# Shaping an antibody interface against an ArsR family regulator

The target is an ArsR family transcriptional regulator from Streptosporangiaceae, possibly a single domain: MSPSSLHPEIHRLEEAGLLLATAVGRSRVLSIDQTHPVVKPLTEILDYLYGPGVIIAEEFGPVSEIELLLIFGSWAARHNGEPGPPPHDIDVLVVGSAKRADVYAAADRAQVRIGLPVNPVLASRRRWQEASDALIRQIKASPTIDLTPIEAGRKERDP

The starting binder is an antibody Fv: VH: EVKLVESGGGLVKPGGSLKLSCAASGFTDEAYPMSWIRQTPEKRLEWVATIYPAEGTTYYPDSVKGRFTISKDNARNTLYLQMSSLRSGDTALYYCTRLGQTPLDDDVWGQGTTVTVSS VL: DVLMTQTPLSLPVSLGDQASISCRSSQSLSYFPFGLSLEWYLQKPGQSPKLLIYKALRLSSGVPDRFSGSGSGTDFTLKISRVEAEDLGVYYCFQRLQNPPTFGSGTKLEIK

A model of the two together, with the target as the first chain:
Amino acid sequence: MSPSSLHPEIHRLEEAGLLLATAVGRSRVLSIDQTHPVVKPLTEILDYLYGPGVIIAEEFGPVSEIELLLIFGSWAARHNGEPGPPPHDIDVLVVGSAKRADVYAAADRAQVRIGLPVNPVLASRRRWQEASDALIRQIKASPTIDLTPIEAGRKERDP
Amino acid sequence: EVKLVESGGGLVKPGGSLKLSCAASGFTDEAYPMSWIRQTPEKRLEWVATIYPAEGTTYYPDSVKGRFTISKDNARNTLYLQMSSLRSGDTALYYCTRLGQTPLDDDVWGQGTTVTVSS
Amino acid sequence: DVLMTQTPLSLPVSLGDQASISCRSSQSLSYFPFGLSLEWYLQKPGQSPKLLIYKALRLSSGVPDRFSGSGSGTDFTLKISRVEAEDLGVYYCFQRLQNPPTFGSGTKLEIK
């Protein structure tokens, strides 16, 4: 065997089928075999750490008067363990009295960074609490991801 | 306005069966997830079952899986817990609940119905 | 299952005292980017449990500001700055990040 491998562990991953290698000039370019059975669990971990949730929370953070910020729909379902195809967009519920222009601007900024459409839905606190329409009822009955910012109370510790 | 009223508790022998009911009123969203939570005589709280009525998906802890079945009749807005193969460890006050899924949603608990499993 | 360990199991106090109740989970209840899946409930005698604190840190609607929550990861604390008679009962911590949802064993706050 003519060993050109710099790392025995990379070679083992190639033989297990997790890594695919191609030659590009004088280098080897490695990629993940998307059909490998461990890729889904690894992708779920990476999405948890670096995924669209972080970006949406950051871009909506400056928007005043948000009382509840949720991801719903297929992205939330996949994140909560329901099987299905990869989501093609991200549905975001914005509850409160935030200005429509500010919400749509935040969604547009998030879309640019994520590379998927970010579809905001605005609802008043009353619309959410009364749940008199079909969409709010469907969201309440389905998995969601809560991105509403939490203010730590540690700065207001005991006097 | 939202109320949960449990019924169907009583005294049963080990190995027996019992069906609990929970009547819900004041709800505008009959598909909201609902749960049974029990409180033992030692005052411990234990989750027993959850149903997501829109999909019909149900969840149970291992301690009751295969013995208990949660269901909901959406037309009657009534939650059920069918219990079988009851053991003395199932003796508890059984609460019907709708736990809030967000900070804007209130928790709703019934007053509970007592199940006593005694030989 | 996520084990929720509360200490103390019984906390005798005088009215006006500070009280501090600890909850430790066997797994982290933090999830990225903002999640803290810890709730505190109070069950007063003869009543069903009532939510006091959610996301470890935030007071539920109508809860007096003498209550506070703190902590992250696996260690959480509920404090009462000045205990009143209406605060007596059993306090439970609760997690629903991991299935199955689990409660702590409870801390009974009672008069000396």

Numbering is sequential along each chain. Initially, the heavy-chain H3 loop meets a hydrophobic target patch of Leu68, Leu70, Val95 and Trp128, while H1 lies against Arg137 and Lys140. Light-chain loops reach target Val54, Asp146 and Leu147.

All structures here are computed, and every verdict on binding comes from a prediction rather than a measurement. Each trial modifies the best design so far and is compared with it.

## The heavy-chain loops around target Ala141

What follows from changing heavy-chain aspartate 29 to serine, proline 33 to leucine and proline 103 to phenylalanine? Affinity is expected to stay about the same, so the starting design remains. Phe103 reaches target Glu67, but Ser29 gives up the contact with target Arg137. The gains and losses may cancel.

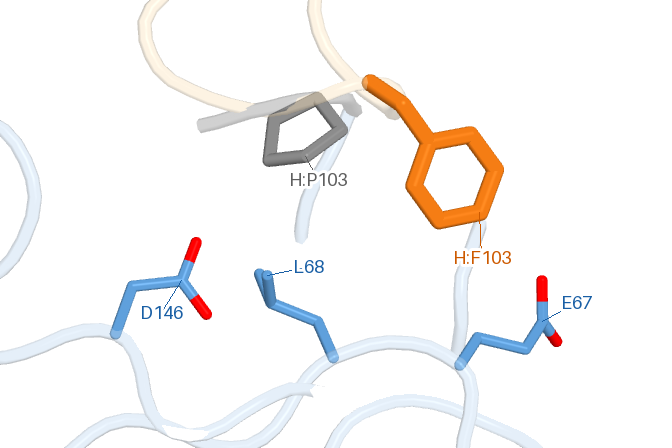
Heavy-chain proline 103 to phenylalanine, old side chain gray and new orange, with target Glu67, Leu68 and Asp146 in blue. Throughout, dashed lines are the polar contacts of just the one model drawn; the discussion ignores those that don't recur across predictions.

How do heavy-chain proline 33 to valine and threonine 57 to arginine fare? They are expected to enhance affinity and are carried forward. Arg57 rests against target Glu82, where threonine had no stable contact, plausibly offsetting the negative charge of nearby heavy-chain Glu55. Val33 only grazes target Lys140. The binder also shifts, so neither mutation earns sole credit.

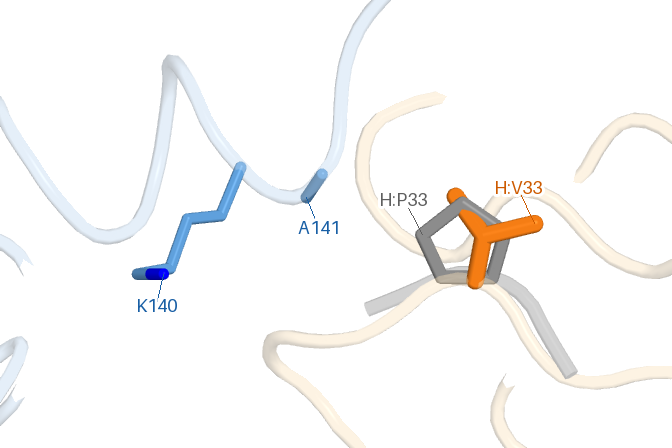
Heavy-chain proline 33 to valine, beside target Lys140 and Ala141.

What about heavy-chain alanine 54 to isoleucine with glutamine 101 to glutamate? This pair is expected to reduce affinity and is dropped. Ile54 still touches target Ala141 but loses alanine's backbone hydrogen bond to it. Glu101 loses glutamine's bond to the target Lys140 backbone, probably because a carboxylate cannot donate a hydrogen bond as an amide can.

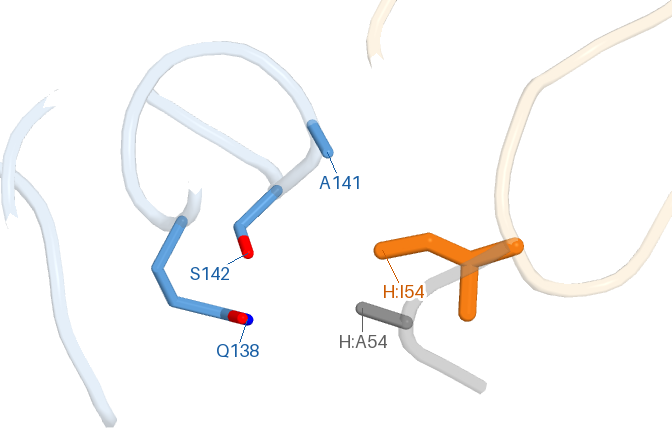
Heavy-chain alanine 54 to isoleucine, near target Gln138, Ala141 and Ser142.

## The L1 loop and the hydrophobic patch

What happens when heavy-chain alanine 31 to aspartate joins light-chain phenylalanine 34 to tyrosine and glycine 35 to asparagine? Enhanced affinity is expected, and all three are kept. Asp31 retains alanine's contact with target Arg137 and brings a complementary charge. Asn35 adds a hydrogen bond to the target Thr148 backbone. These polar gains may outweigh Tyr34's departure from target Val54 and Ala57.

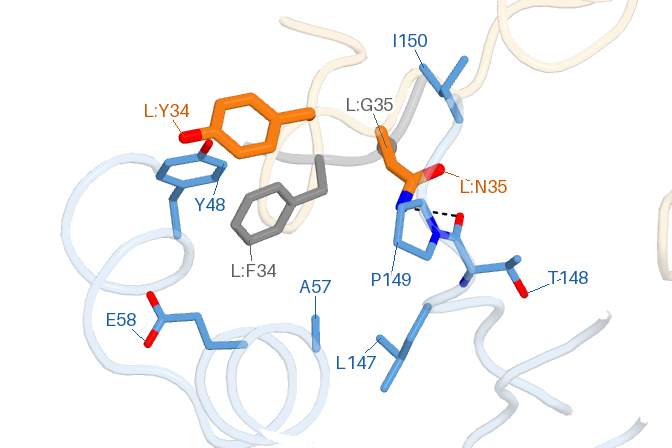
Light-chain phenylalanine 34 to tyrosine and glycine 35 to asparagine, with target Ala57, Thr148 and Ile150.

Where do heavy-chain glutamate 55 to proline and leucine 104 to isoleucine lead? They are expected to reduce affinity sharply, and neither stays. Pro55 removes a repulsion with target Glu82, and Ile104 keeps leucine's partners while adding target Val95. However, the binder moves and heavy-chain Tyr52 leaves target Ser142 and Pro143. Proline's restricted backbone may distort H2, though isoleucine's branching could also matter.

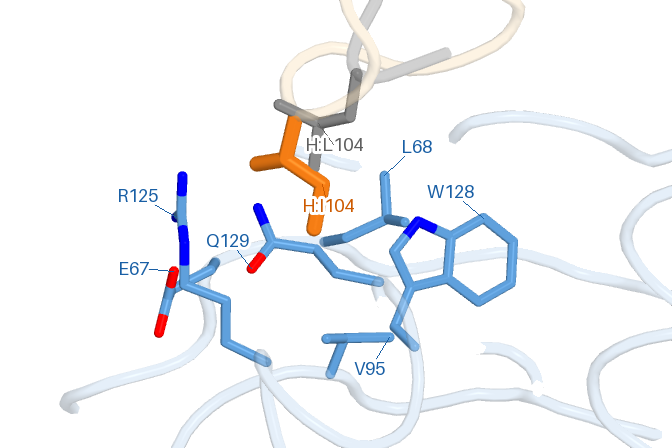
Heavy-chain leucine 104 to isoleucine, among target Leu68, Val95, Arg125 and Trp128.

## The H2 backbone and neighbouring loops

What comes of heavy-chain proline 53 to glycine and arginine 57 to threonine, plus light-chain glutamine 98 to asparagine? The set is expected to enhance affinity and becomes the best design so far. Where proline leaned on target Ala141, Gly53 makes a backbone hydrogen bond, replacing that of heavy-chain Ala54. Heavy-chain Tyr52 gains a bond to target Asn80. Thr57 touches target Glu82 without arginine's salt bridge, and position 98 stays unengaged. Glycine's flexibility may let H2 settle more comfortably.

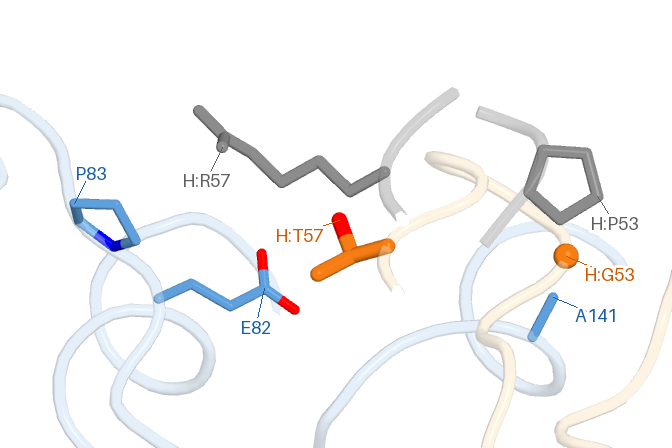
Heavy-chain arginine 57 to threonine and proline 53 to glycine, with target Glu82, Pro83 and Ala141.

How does heavy-chain proline 103 to glutamate combine with light-chain proline 33 to tyrosine and leucine 97 to serine? Reduced affinity is expected, so they are set aside. Glu103 settles against target Leu68 and Tyr33 reaches Val54, while position 97 has no partner. Heavy-chain Gln101 and light-chain Tyr31 lose hydrogen bonds to the backbone of target Ser142 and Asp146, respectively, perhaps costing more than the packing adds.

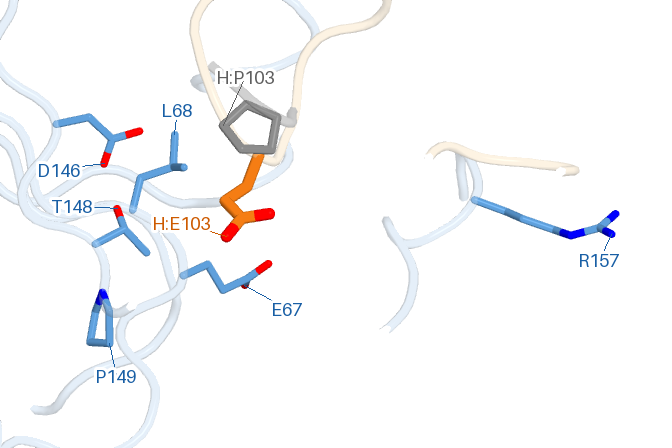
Heavy-chain proline 103 to glutamate, near target Glu67, Leu68 and Asp146.

What is the effect of heavy-chain aspartate 31 to threonine and threonine 102 to serine, with light-chain leucine 59 to valine? They are expected to reduce affinity greatly and are discarded. Thr31 forfeits aspartate's salt bridge with target Arg137, and Ser102, lacking threonine's methyl group, loses target Leu70. Their new hydrogen bonds to target Ala141 and Trp128 apparently cannot compensate. Position 59 makes no lasting contact either way.

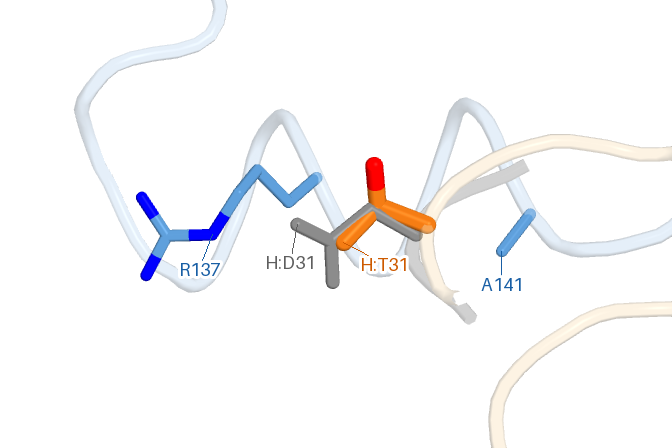
Heavy-chain aspartate 31 to threonine, beside target Arg137 and Ala141.

## The surfaces near target Tyr50 and Glu82

What if heavy-chain glutamate 55 to serine accompanies light-chain tyrosine 31 to glutamate and leucine 97 to serine? Expected affinity is essentially unchanged, and none is adopted. Glu31 trades tyrosine's hydrogen bond with the target Asp146 backbone for one with Tyr50, possibly an even exchange. Position 55 still only brushes target Glu82, and position 97 remains free.

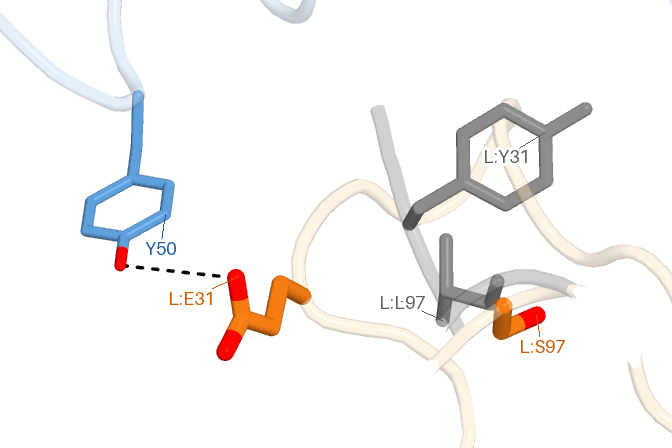
Light-chain tyrosine 31 to glutamate and leucine 97 to serine, with target Tyr50 and the old binder overlaid on the new pose.

How does the design respond to heavy-chain tyrosine 52 to tryptophan and glutamate 55 to lysine, plus light-chain serine 60 to glutamine? This trial is expected to reduce affinity and is not kept. Trp52 retains target Pro143 but loses Ser142 and the Asn80 hydrogen bond, and heavy-chain Gly53 loses its bond to target Ala141. The larger ring may displace H2. Despite its opposite charge, Lys55 hardly meets target Glu82, and Gln60 finds no partner.

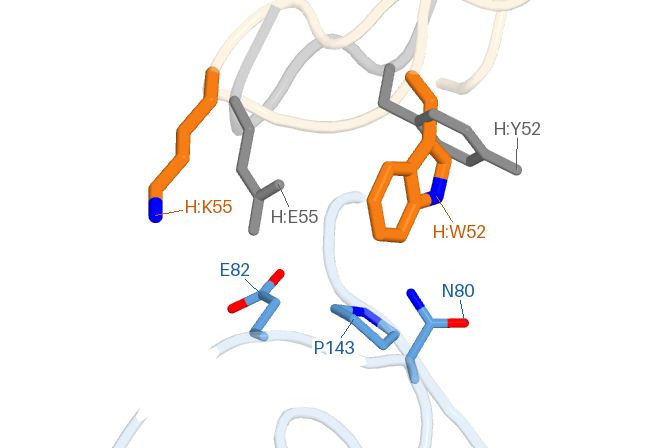
Heavy-chain tyrosine 52 to tryptophan and glutamate 55 to lysine, with target Asn80, Glu82 and Pro143 and the old binder overlaid on the new pose.

## The H3 loop and the target's C-terminal stretch

What results from heavy-chain aspartate 31 to methionine and glutamine 101 to threonine, with light-chain serine 61 to tyrosine? A large reduction in affinity is expected, so all are dropped. Tyr61 engages target Arg157 and Asp158, which serine merely skimmed. But Met31 loses the salt bridge to target Arg137, and the shorter Thr101 loses hydrogen bonds to target Ser142 and Thr144. Contacts at the tail seem a poor substitute.

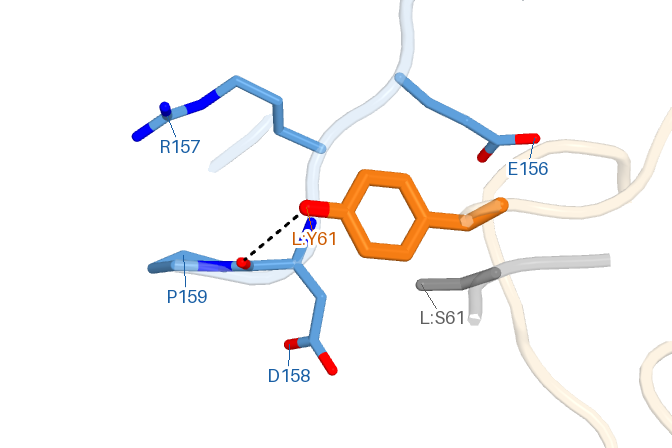
Light-chain serine 61 to tyrosine, beside target Arg157 and Asp158.

And heavy-chain glutamine 101 to lysine, with light-chain proline 33 to leucine and leucine 57 to serine? These mutations are expected to reduce affinity and are left behind. Lys101 preserves glutamine's hydrogen bonds and adds packing, while position 33 stays out of contact. Ser57 loses target Ile150. That hydrophobic loss, or lysine's charge beside target Lys140, could be responsible.

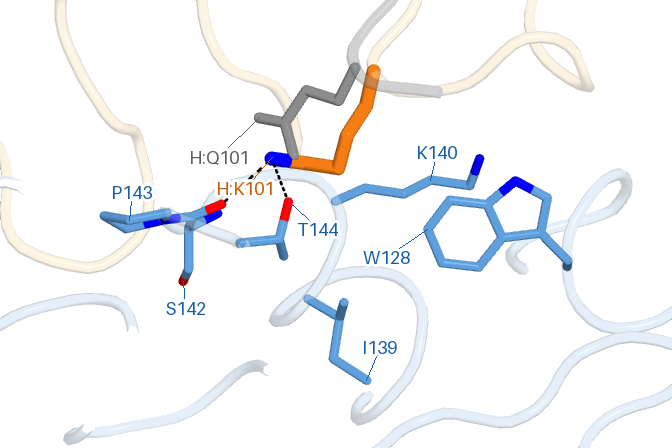
Heavy-chain glutamine 101 to lysine, among target Trp128, Lys140, Ser142 and Thr144.

What do heavy-chain valine 33 to glutamine, alanine 54 to arginine and threonine 102 to methionine do together? They are expected to reduce affinity, so the best design so far stands. Gln33 keeps target Ala141 and Arg54 finds no partner, while Met102 loses threonine's fit against target Leu68 and Leu70. The binder shifts, suggesting that these longer side chains are hard to accommodate.

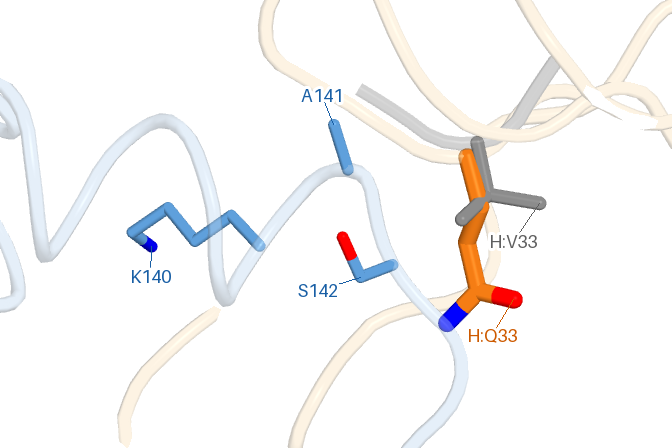
Heavy-chain valine 33 to glutamine, near target Lys140, Ala141 and Ser142.

## The light-chain rim

How do light-chain proline 33 to phenylalanine, leucine 57 to lysine and serine 60 to proline perform? Reduced affinity is expected, and they are not retained. Lys57 only grazes target Ile150, where leucine sat snugly, and light-chain Lys55 and Arg58 also lose their packing there. Phe33 adds little and Pro60 makes no contact. Uncovering this hydrophobic target residue is a plausible cost.

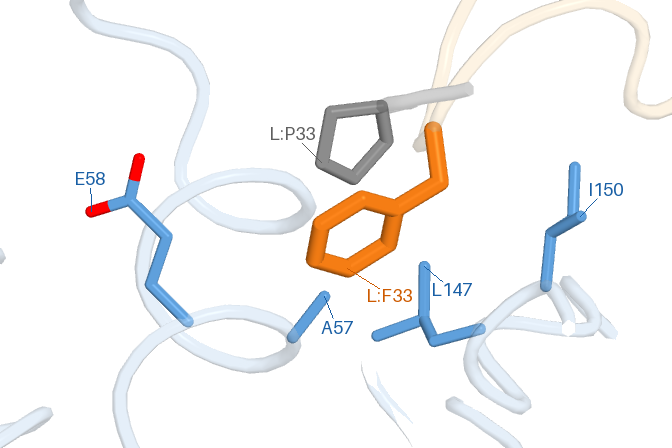
Light-chain proline 33 to phenylalanine, near target Ala57, Leu147 and Ile150.

What about heavy-chain threonine 57 to alanine and proline 103 to alanine, with light-chain glutamine 27 to arginine? The combination is expected to reduce affinity and is dropped. Previously unengaged, position 27 gains a salt bridge with target Glu44 but approaches the like-charged Lys40. Ala57 largely loses target Glu82, and heavy-chain Gln101 loses its bond to target Ser142, perhaps because Pro103 helped shape H3.

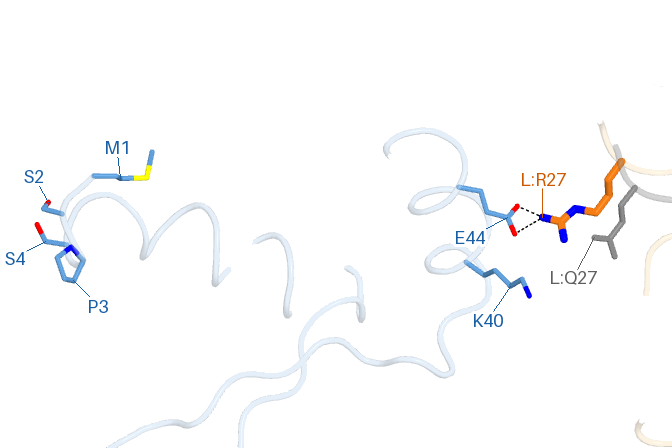
Light-chain glutamine 27 to arginine, near target Lys40 and Glu44.

## The whole interface

The best design overall, expected to enhance affinity greatly over the start, is: VH: EVKLVESGGGLVKPGGSLKLSCAASGFTDEDYVMSWIRQTPEKRLEWVATIYGAEGTTYYPDSVKGRFTISKDNARNTLYLQMSSLRSGDTALYYCTRLGQTPLDDDVWGQGTTVTVSS VL: DVLMTQTPLSLPVSLGDQASISCRSSQSLSYFPYNLSLEWYLQKPGQSPKLLIYKALRLSSGVPDRFSGSGSGTDFTLKISRVEAEDLGVYYCFQRLNNPPTFGSGTKLEIK

It carries heavy-chain Asp31, Val33 and Gly53 and light-chain Tyr34, Asn35 and Asn98, with heavy-chain position 57 back at threonine. Confidence in its predicted interface is moderate.

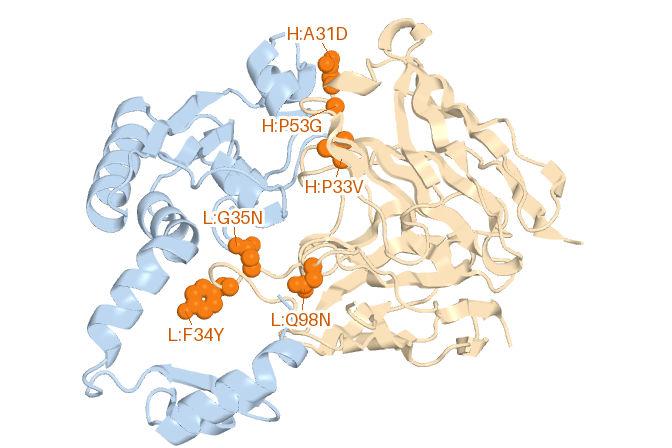
The final complex, target pale blue and binder pale orange, with side chains that differ from the start as orange spheres.

Because mutations came in groups, individual preferences are inferences. On the heavy chain, the predictions favor an acidic residue at 31 facing target Arg137, tyrosine at 52 beside a flexible glycine at 53, and a neutral hydrogen-bond donor, glutamine, at 101. Compact Thr102 and hydrophobic Leu104 cover the target's Leu68 patch, while Asp105, never varied, pairs with target Trp128 and Lys140.

On the light chain, they favor hydrophobic Leu57 against target Ile150, supported by the unvaried Lys55 at target Asp146 and Phe32 at target Val54 and Leu147.

The predictions disfavor combinations that enlarge heavy-chain positions 52 or 54, put proline at 55, uncover target Leu70 or Ile150, or trade the Arg137 salt bridge and Ser142 hydrogen bond for contacts at the target's edges.